Q: What chemical problem does this site pose for a binder? The target is a cupin domain-containing protein from Bacteroidota, and the binder is an antibody Fv, with H: marking its heavy chain and L: its light chain. Residues are numbered straight along each chain.
Target sequence: MPFIDYNSRTKFKIWDGIYGSVAHSDKATYCHFTIEDGTILPEHSHVHEQWCHVIEGELEFDIAGEKSVLRPGMSAFIPSWAPHSARALTACKVIDCFTPAREDFIELERKAAAEE
Starting binder, heavy and light chains: VH: QVQLKQSGPGLVQPSQSLSITCTVSGFSLSDHEMHWVRQSPGKGLEWLGVIYPKGFKRYNTPFTSRLSINKDNSKSQVFFKMNSLQSNDTAIYYCARVNGGLFPYIDYWGQGTLVTVSA VL: DILLTQSPVILSVSPGERVSFSCRASQSVGTYLHWYQQRTNGSPRLLIKYATELDDGIPSRFSGSGSGTDFTLSINSVESEDIADYYCQQIVNRPWTFGAGTKLELK

This is the structural model for those sequences.
């Protein structure tokens, strides 16, 4: 089925204060995440290119030393291996896209589903 | 197989500079974060900083004014330089490979370089 | 900075005994705590990731438990090769911090 309802998919935690659902293709992972107010995602890097689209709230990114606060209608592009961190200034909802697919998220989803 | 080989031990006079080269094999510096950690009698294991795959650096705050980490991906070498050494900088200095992502851990350590700062 | 307090400073045990190492964090680190082993004249070696997950090639006599602020590393039957210093590390906040270590020695 090419139609995806994220509300019907397994929910799991990526980090304290960051929760949601994902869908995978052969080439990409799309994520619908809720981020609790005040959440800090520590600086990290990964091979995946990442787009983060803010749907609700105010989310501060630091991408390789460049800081910006993203609001609804804004996006961050994180190149492959670029270090980045984030801080939720409010409760947020975001849609993230990763290429290639996030195999670590596939495993987290499987573990969460096994607990159901 | 992954190896991290560090240049040899050093005796350093107070206020001089320390330079250590970490030569890696079995992986690419364009795919892995390289961290530095030192081990001293006074403070134990202490994280010093990181160089990311694309060359961005982050240092532990007390060291930002005197620490410089660089690399040459084509030579598989990471360069650690610290200025203005004092006696409490006497330690074993390690380069370390981090398996990155949100849940990082150090998976390989260099053999360590003993640095002694003379009185 | 998150302070990690390890106790005791030294553990002296006979071969075959069970031993436990304590690590206490000054604030919650969730499960994001690692354990390292360092033999005399050696570099640290990863033992346990994420409080409980053994790294590849680590003998099953090692185990880890805990979350939040209180963590335990255990060896269920100590062997002579286990003589080493043991360190915990947190990865929740920069700077990453380590405990001061617990020395394991045989009687």
């Amino acid at each position: 089925m090419p139609f995806i309802d994220y509300n019907s998919r397994t929910k799991f935690k990526i980090w304290d204060g960051i929760y949601g659902s994902v869908a995978h293709s052969d080439k990409a992972t799309y994520c619908h995440f809720t981020i609790e107010d005040g959440t800090i995602l520590p600086e990290h890097s990964h091979v995946h290119e990442q787009w983060c689209h803010v749907i609700e709230g105010e989310l501060e990114f630091d991408i390789a030393g460049e800081k910006s606060v993203l609001r609804p209608g804004m996006s961050a592009f994180i190149p492959s291996w670029a270090p980045h961190s984030a801080r939720a200034l409010t409760a947020c909802k975001v849609i993230d896209c990763f290429t290639p697919a996030r195999e670590d998220f596939i495993e987290l989803e499987r573990k969460a589903a096994a607990e159901e | 197989q992954v190896q991290l080989k560090q240049s040899g031990p050093g005796l350093v006079q107070p206020s001089q500079s320390l330079s250590i080269t970490c030569t890696v094999s079995g992986f690419s510096l364009s795919d892995h974060e390289m961290h530095w950690v030192r081990q001293s009698p006074g403070k134990g294991l202490e994280w010093l900083g990181v160089i990311y795959p694309k060359g961005f650096k982050r240092y532990n705050t007390p060291f930002t004014s005197r620490l410089s980490i660089n690399k040459d991906n084509s030579k598989s070498q990471v360069f650690f330089k610290m200025n203005s050494l004092q006696s409490n900088d006497t330690a074993i200095y390690y380069c370390a490979r981090v398996n990155g992502g949100l849940f990082p851990y150090i998976d390989y350590w260099g053999q360590g370089t003993l640095v002694t700062v003379s009185a | 900075d998150i302070l990690l307090t390890q106790s005791p400073v030294i553990l002296s045990v006979s071969p075959g005994e069970r031993v436990s190492f304590s690590c206490r964090a000054s604030q919650s680190v969730g499960t994001y705590l690692h354990w390292y082993q360092q033999r005399t004249n050696g570099s640290p070696r990863l033992l346990i990731k994420y409080a409980t997950e053994l790294d590849d090639g680590i003998p099953s006599r090692f185990s880890g438990s805990g979350s939040g602020t209180d963590f335990t590393l255990s060896i269920n039957s100590v062997e002579s090769e286990d003589i080493a210093d043991y360190y915990c590390q947190q990865i929740v906040n920069r700077p990453w911090t380590f405990g001061a270590g617990t020395k394991l020695e045989l009687k």

A: The site mixes features that call for different partners. Acidic residues (Asp16, Glu43, Asp62) favor positive charge or hydrogen bonds, while Trp15, Trp81, Pro42 and Pro83 offer broad nonpolar surfaces. Small residues such as Ser45, Ala64 and Gly65 lie between them. A binder has to satisfy the charges without giving up the packing. Nothing here is tested at the bench: the structures, and every effect on binding, are a model's predictions.

Q: How does the starting design meet that surface?

A: Mostly through its heavy chain. In CDR-H2, H:Tyr52 hydrogen-bonds to Glu43 and packs against Glu43, Ser45 and Pro83. H:Arg58 forms salt bridges with Glu43 and Asp62, H:Phe56 covers Ala64, Gly65 and Pro83, and H:Pro53 and H:Lys54 lie on Trp81. From CDR-H3, H:Leu102 and H:Phe103 reach nonpolar residues including Ile14 and Trp15. The light chain adds L:Tyr32 on Trp15 and a salt bridge from L:Arg94 to Glu43.

Q: The first step makes three heavy-chain replacements: H:Glu33 to Thr in CDR-H1, H:Pro53 to Tyr in CDR-H2 and H:Gly101 to Ser in CDR-H3. What happens?

A: Predicted binding is far weaker, so the starting design remains the best design so far. Before the change, H:Glu33 hydrogen-bonds to Ser45, H:Pro53 packs against Trp81, and H:Gly101 pairs with Ser45 backbone to backbone. The model finds no trustworthy placement for the variant, so its new contacts can't be read. Threonine is shorter than glutamate and may not reach Ser45, but with three replacements together the blame can't be assigned.

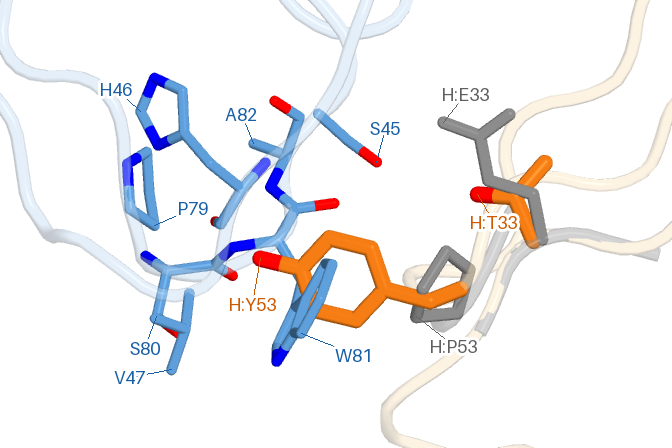
H:Pro53 to Tyr and H:Glu33 to Thr, laid onto the earlier design's pose, with the old side chains gray, the new ones orange and target residues including Ser45 and Trp81 blue. In every panel, a dashed line is a polar contact in that particular model; the text counts only contacts that most of the models share.

Q: Next, H:Phe56 to Leu in CDR-H2, alone. Phenylalanine lies over Ala64, Gly65 and Pro83. What does leucine do?

A: It makes predicted binding weaker, and the replacement is dropped. Leucine still packs against Ala64 and Pro83 but no longer against Gly65. H:Arg58 gains packing on Glu43, which evidently doesn't compensate. The likely reason is that leucine is smaller and lacks the flat aromatic ring.

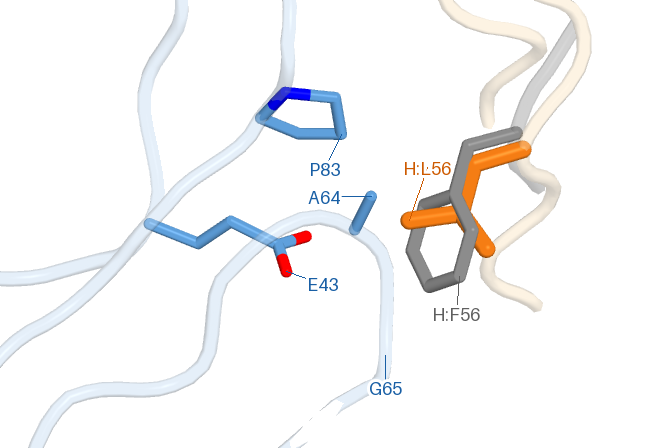
H:Phe56 to Leu, near the target's Glu43, Ala64, Gly65 and Pro83.

Q: On the light chain, take L:Arg94 to Tyr in CDR-L3. Arginine holds a salt bridge with Glu43. How does tyrosine fare?

A: Predicted binding is about the same, so arginine stays. Tyrosine gives up the salt bridge and packs against Glu43 instead. The inference is that an aromatic side chain's contact can roughly stand in for the charge here.

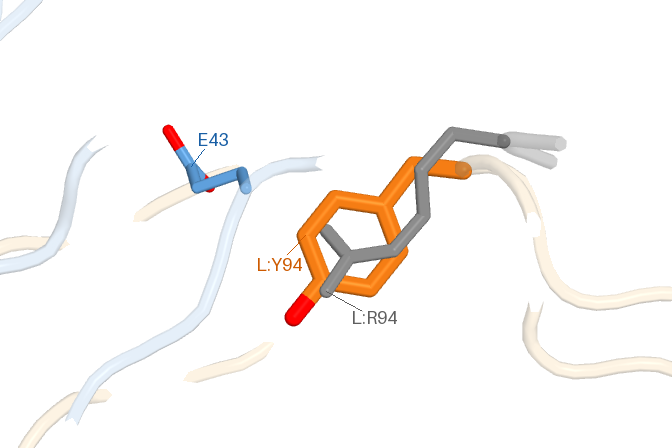
L:Arg94 to Tyr, beside the target's Glu43.

Q: What about a step that combines H:Gly100 to Ser and H:Phe103 to Val, both in CDR-H3, with L:Arg94 to Leu?

A: No real change in predicted binding, and none of the three is kept. H:Val103 still packs on Trp15, as phenylalanine does. H:Ser100 comes close to Trp81 where glycine grazes Ser45, and L:Leu94 makes only slight contact with Glu43 in place of the salt bridge. Elsewhere, L:Thr31 gains a hydrogen bond to Asp16 and L:Tyr32 one to the backbone of Ile40, while H:Lys54 loses its bond to the backbone of Ser80 and H:Gly101 its bond to Ser45. These gains and losses may offset one another, but the step can't show what each replacement does.

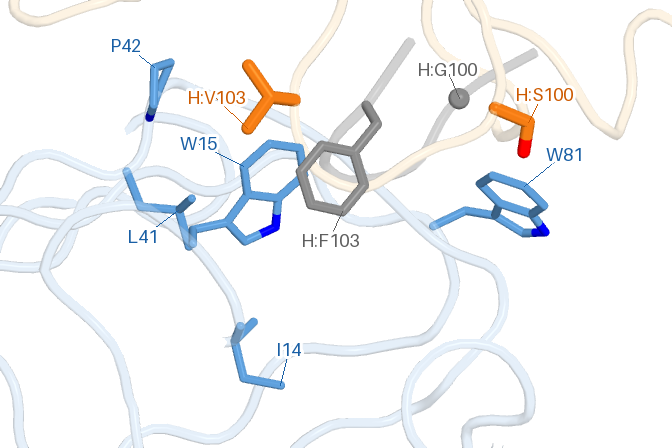
H:Phe103 to Val and H:Gly100 to Ser, near target residues including Trp15, Leu41 and Trp81.

Q: Now H:Ser30 to Thr in CDR-H1, at the edge of the interface near Trp81?

A: Predicted binding holds level, and serine stays. Both side chains make only marginal contact with Trp81. Threonine adds one methyl group and keeps the hydroxyl, probably too small a difference to matter at the edge.

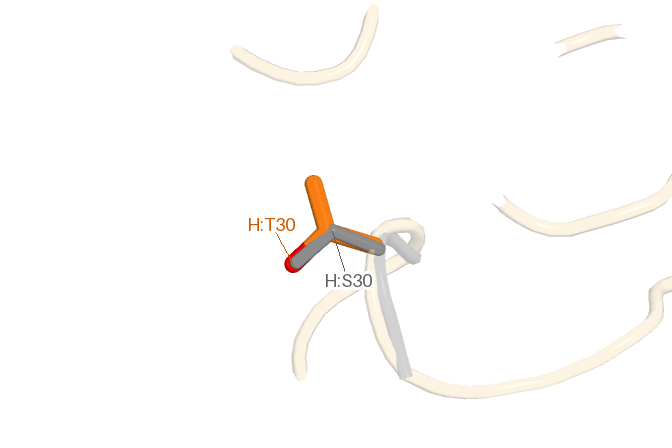
H:Ser30 to Thr, with no target residue close enough to be drawn.

Q: The next step joins H:Tyr52 to Asp and H:Lys54 to Val, both in CDR-H2, with H:Phe103 to Leu in CDR-H3. What is the result?

A: Predicted binding is far weaker, and all three are rejected. The old H:Tyr52 hydrogen-bonds to Glu43 and packs against Glu43, Ser45 and Pro83; H:Lys54 bonds to the backbone of Ser80 and lies on Trp81; H:Phe103 covers Trp15. The variant has no reliable modelled pose. Aspartate lacks tyrosine's ring and so can't replace its packing, a plausible factor, though the step doesn't separate the three.

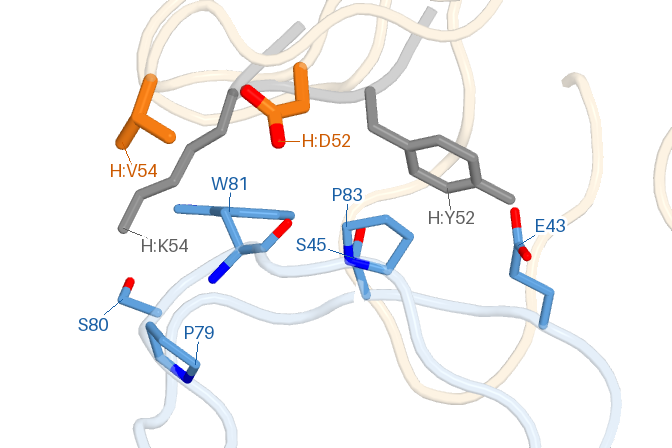
H:Tyr52 to Asp and H:Lys54 to Val, near target residues including Glu43, Ser45, Trp81 and Pro83.

Q: In CDR-H1, H:Asp31 to Glu keeps the negative charge and lengthens the side chain. Does that help?

A: It leaves predicted binding essentially unchanged, so aspartate remains. Aspartate only grazes Trp81, whereas glutamate packs against it. The extra reach gives more contact, but perhaps too little to count.

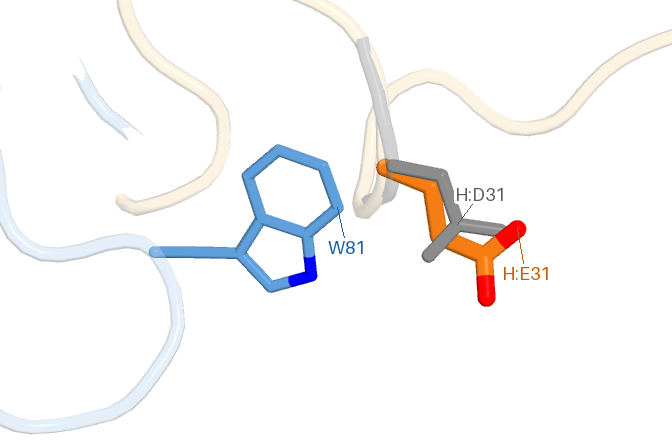
H:Asp31 to Glu, beside the target's Trp81.

Q: Consider H:Tyr52 to Lys and H:Arg58 to Tyr in CDR-H2, together with L:Tyr32 to Ala in CDR-L1.

A: Predicted binding is far weaker again, and the best design so far stands. The original H:Tyr52 contacts Glu43, Ser45 and Pro83, H:Arg58 bridges to Glu43 and Asp62, and L:Tyr32 packs on Trp15. No dependable pose emerges for the variant. One likely cost is the arginine's charge, which tyrosine can't supply to the two acids, but the three effects remain tangled.

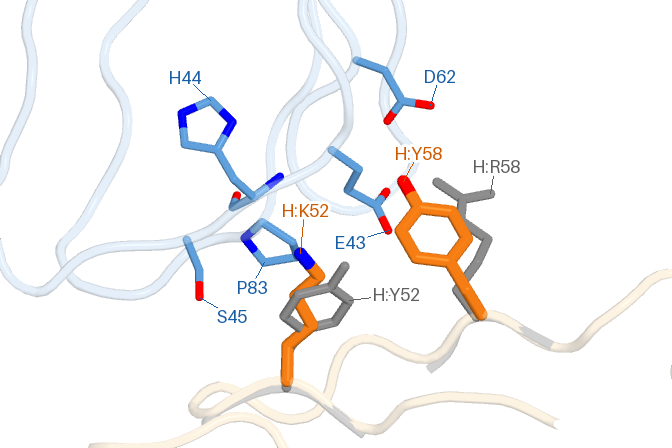
H:Tyr52 to Lys and H:Arg58 to Tyr, laid onto the earlier design's pose, near target residues including Glu43, Ser45, Asp62 and Pro83.

Q: H:Phe103 in CDR-H3 packs on Trp15. What if it becomes Ser, with nothing else altered?

A: Predicted binding is much the same, and phenylalanine is retained. Serine leaves only a slight touch on Trp15. Such a large loss of nonpolar surface with so little effect suggests that this packing contributes little in the starting design.

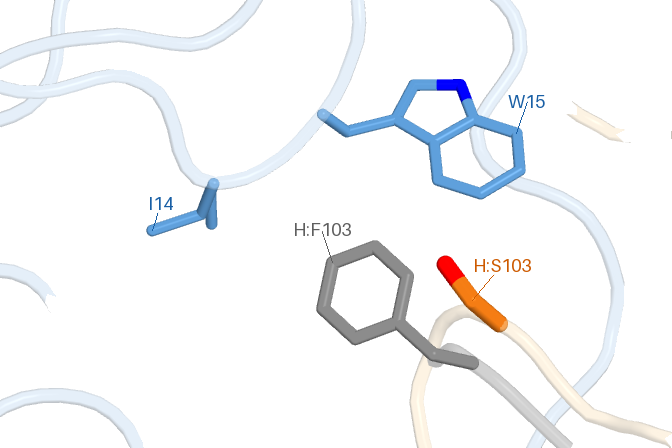
H:Phe103 to Ser, near the target's Ile14 and Trp15.

Q: And L:Val92 to Ile in CDR-L3, where valine sits at the fringe of Trp15 and Pro42?

A: No meaningful shift in predicted binding, so valine stays. Isoleucine, slightly larger, packs on Trp15, and L:Arg94 gains a hydrogen bond to the backbone of Glu43. The contacts improve on paper without explaining why the prediction stays flat.

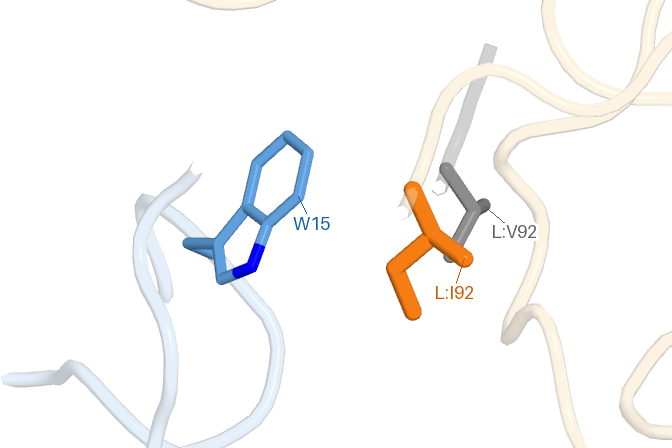
L:Val92 to Ile, beside the target's Trp15.

Q: H:Gly100 to Ser returns, this time by itself. Glycine has no side chain and only brushes Ser45. What does serine do?

A: Predicted binding is stronger, and H:Ser100 is carried forward. Serine makes light contact with both Ser45 and Trp81. Its small polar side chain may suit this spot, though such modest contacts explain the gain only in part. In the earlier trio it came with two other replacements that may have masked its effect.

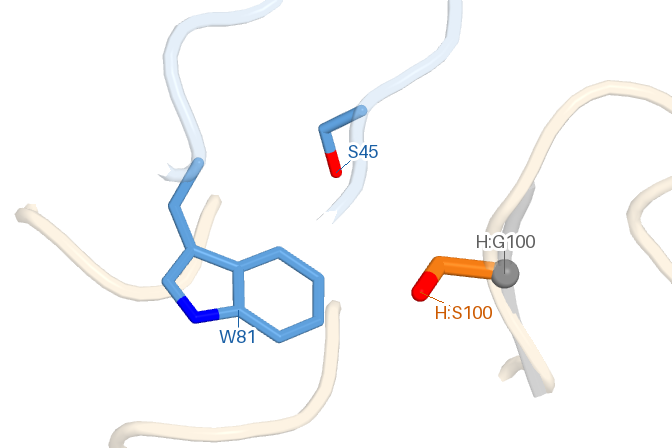
H:Gly100 to Ser, near the target's Ser45 and Trp81.

Q: With H:Ser100 in place, L:Arg94 to Lys swaps one positive side chain for another. What follows?

A: Predicted binding is stronger, and L:Lys94 joins H:Ser100 in the best design so far. The salt bridge to Glu43 persists, so that contact alone doesn't account for the gain. Around it, H:Phe103 picks up packing on Leu41, Pro42 and His44, while H:Leu102 loses Ile14 and Leu41 and H:Gly101 loses its bond to Ser45. The added nonpolar packing may help, but the contacts don't settle it.

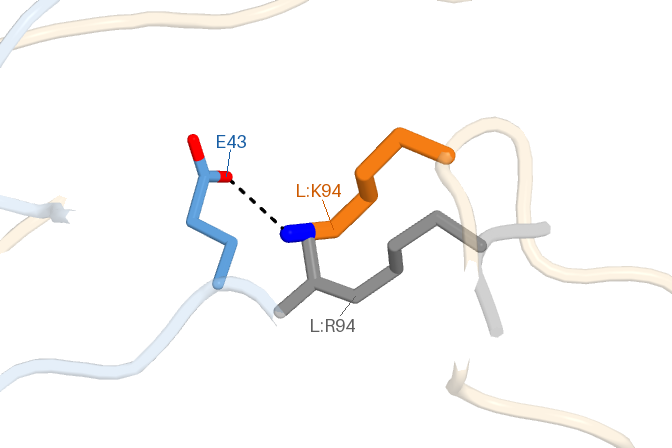
L:Arg94 to Lys, beside the target's Glu43.

Q: Next is L:Thr31 to Ser in CDR-L1. In the current design, threonine hydrogen-bonds to Asp16.

A: Predicted binding is about even, and threonine stays for now. Serine keeps a hydrogen bond to Asp16 and adds another from its own backbone. Both residues carry a hydroxyl, which probably explains why they look interchangeable here.

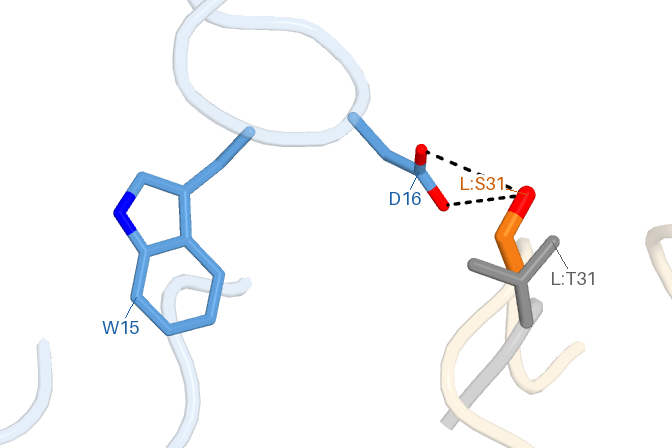
L:Thr31 to Ser, near the target's Trp15 and Asp16.

Q: What comes of H:Tyr52 to Val in CDR-H2, H:Pro104 to Lys in CDR-H3 and L:Tyr50 to Phe in CDR-L2, made together?

A: Predicted binding is far weaker, and none is adopted. H:Tyr52 hydrogen-bonds to Glu43 and packs on Ser45 and Pro83, H:Pro104 packs on His44, and L:Tyr50 on Trp15. The model can't place the variant with any assurance. Valine offers neither a hydroxyl nor a ring at position 52, which may be part of the cost, but no single replacement can be blamed.

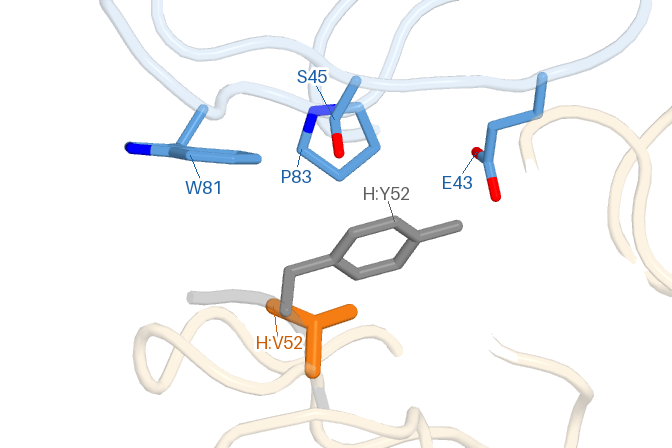
H:Tyr52 to Val, near the target's Glu43, Ser45, Trp81 and Pro83.

Q: Back at H:Phe56 in CDR-H2, what does Tyr do?

A: It keeps predicted binding level, and phenylalanine remains. Both side chains pack on Ala64 and Pro83. Unlike leucine, tyrosine preserves the aromatic ring, which likely explains the tolerance.

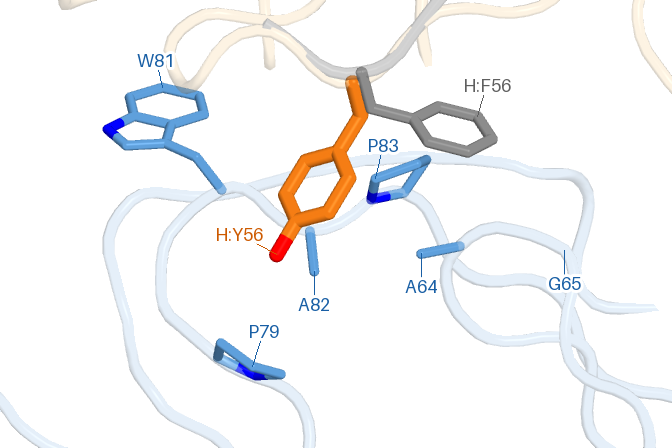
H:Phe56 to Tyr, near target residues including Ala64, Gly65 and Pro83.

Q: And H:Ser30 to Phe, a much larger side chain at the CDR-H1 edge?

A: Predicted binding barely moves, if at all, and serine stays. Phenylalanine, like serine, only skims Trp81. Size and aromaticity probably bring little where the side chain has so little target surface to meet.

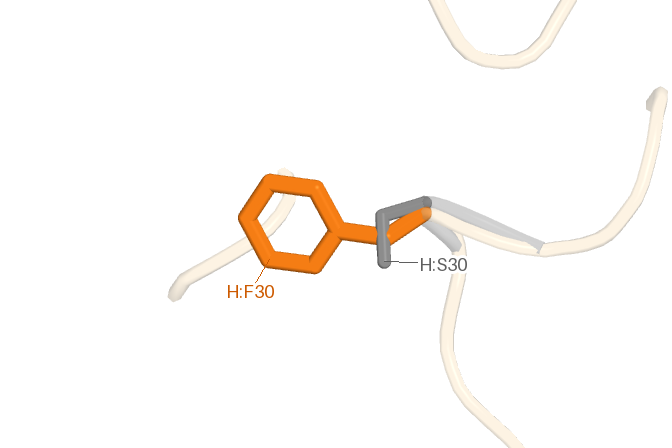
H:Ser30 to Phe, with no target residue close enough to be drawn.

Q: Consider three light-chain replacements at once: L:Thr31 to Ser, L:Val92 to Leu and L:Lys94 to Tyr.

A: Predicted binding is stronger, and all three are carried forward. L:Ser31 again bonds to Asp16 through its backbone as well as through a second hydrogen bond. L:Leu92 packs on Ile40, as valine does, and L:Tyr94 trades the salt bridge for packing on Glu43. On the heavy chain, H:Asp31 now packs on Trp81 and H:Phe56 regains Gly65, while H:Phe103 loses Trp15, Leu41 and Pro42. More light-chain nonpolar surface may contribute. L:Ser31 alone made no difference, but the other two are untested singly on this background, so the credit stays shared.

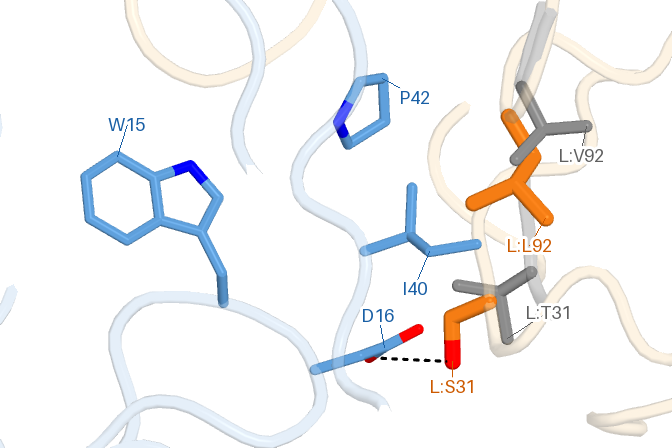
L:Thr31 to Ser and L:Val92 to Leu, near the target's Trp15, Asp16, Ile40 and Pro42.

Q: Which design stands at the end, and how does it meet the target?

A: The one from that step, carrying H:Ser100, L:Ser31, L:Leu92 and L:Tyr94. Its predicted binding is far stronger than the starting design's, and its modelled interface is confident. H:Tyr52 and H:Arg58 still hold Glu43, with H:Arg58 also bridging to Asp62. H:Ser100 hydrogen-bonds to the backbone of Ser45, and H:Leu102 now packs on Trp15, Asp104, Phe105 and Leu108. On the light chain, L:Ser31 and L:Tyr50 bond to Asp16.
Final binder, heavy and light chains: VH: QVQLKQSGPGLVQPSQSLSITCTVSGFSLSDHEMHWVRQSPGKGLEWLGVIYPKGFKRYNTPFTSRLSINKDNSKSQVFFKMNSLQSNDTAIYYCARVNSGLFPYIDYWGQGTLVTVSA VL: DILLTQSPVILSVSPGERVSFSCRASQSVGSYLHWYQQRTNGSPRLLIKYATELDDGIPSRFSGSGSGTDFTLSINSVESEDIADYYCQQILNYPWTFGAGTKLELK

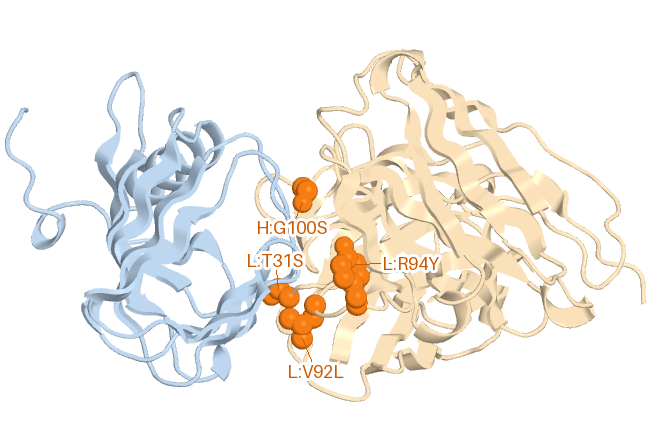
The whole final complex, with the target pale blue, the binder pale orange and the side chains that differ from the start shown as orange spheres.

Q: So what does this target want from a binder?

A: The predictions favor a CDR-H2 built around Glu43 and its neighbors. Keep tyrosine at H:52: Asp, Lys and Val each appear in a step that fails badly, though always with other replacements. Keep arginine at H:58 for Glu43 and Asp62; its one replacement was also tested in company. H:56 wants an aromatic side chain, since Tyr matches Phe and Leu is weaker.

In CDR-H3, a small polar serine at H:100 is the clearest single gain. H:103 is more forgiving: serine alone costs nothing measurable in the prediction. L:94 accepts several ways of meeting Glu43, by charge or by packing, and the preferred one may depend on the rest of the design. L:31 suits a small hydroxyl side chain near Asp16, and leucine at L:92 belongs to a favorable set without proven credit of its own.

Changes at H:30 and H:31 look like poor investments. Avoid stripping several contact residues at once, especially from H:33, H:53, H:54, H:101, H:104, L:32 and L:50, which were replaced only in combinations that fail. Which of them are truly essential remains open until each is changed alone.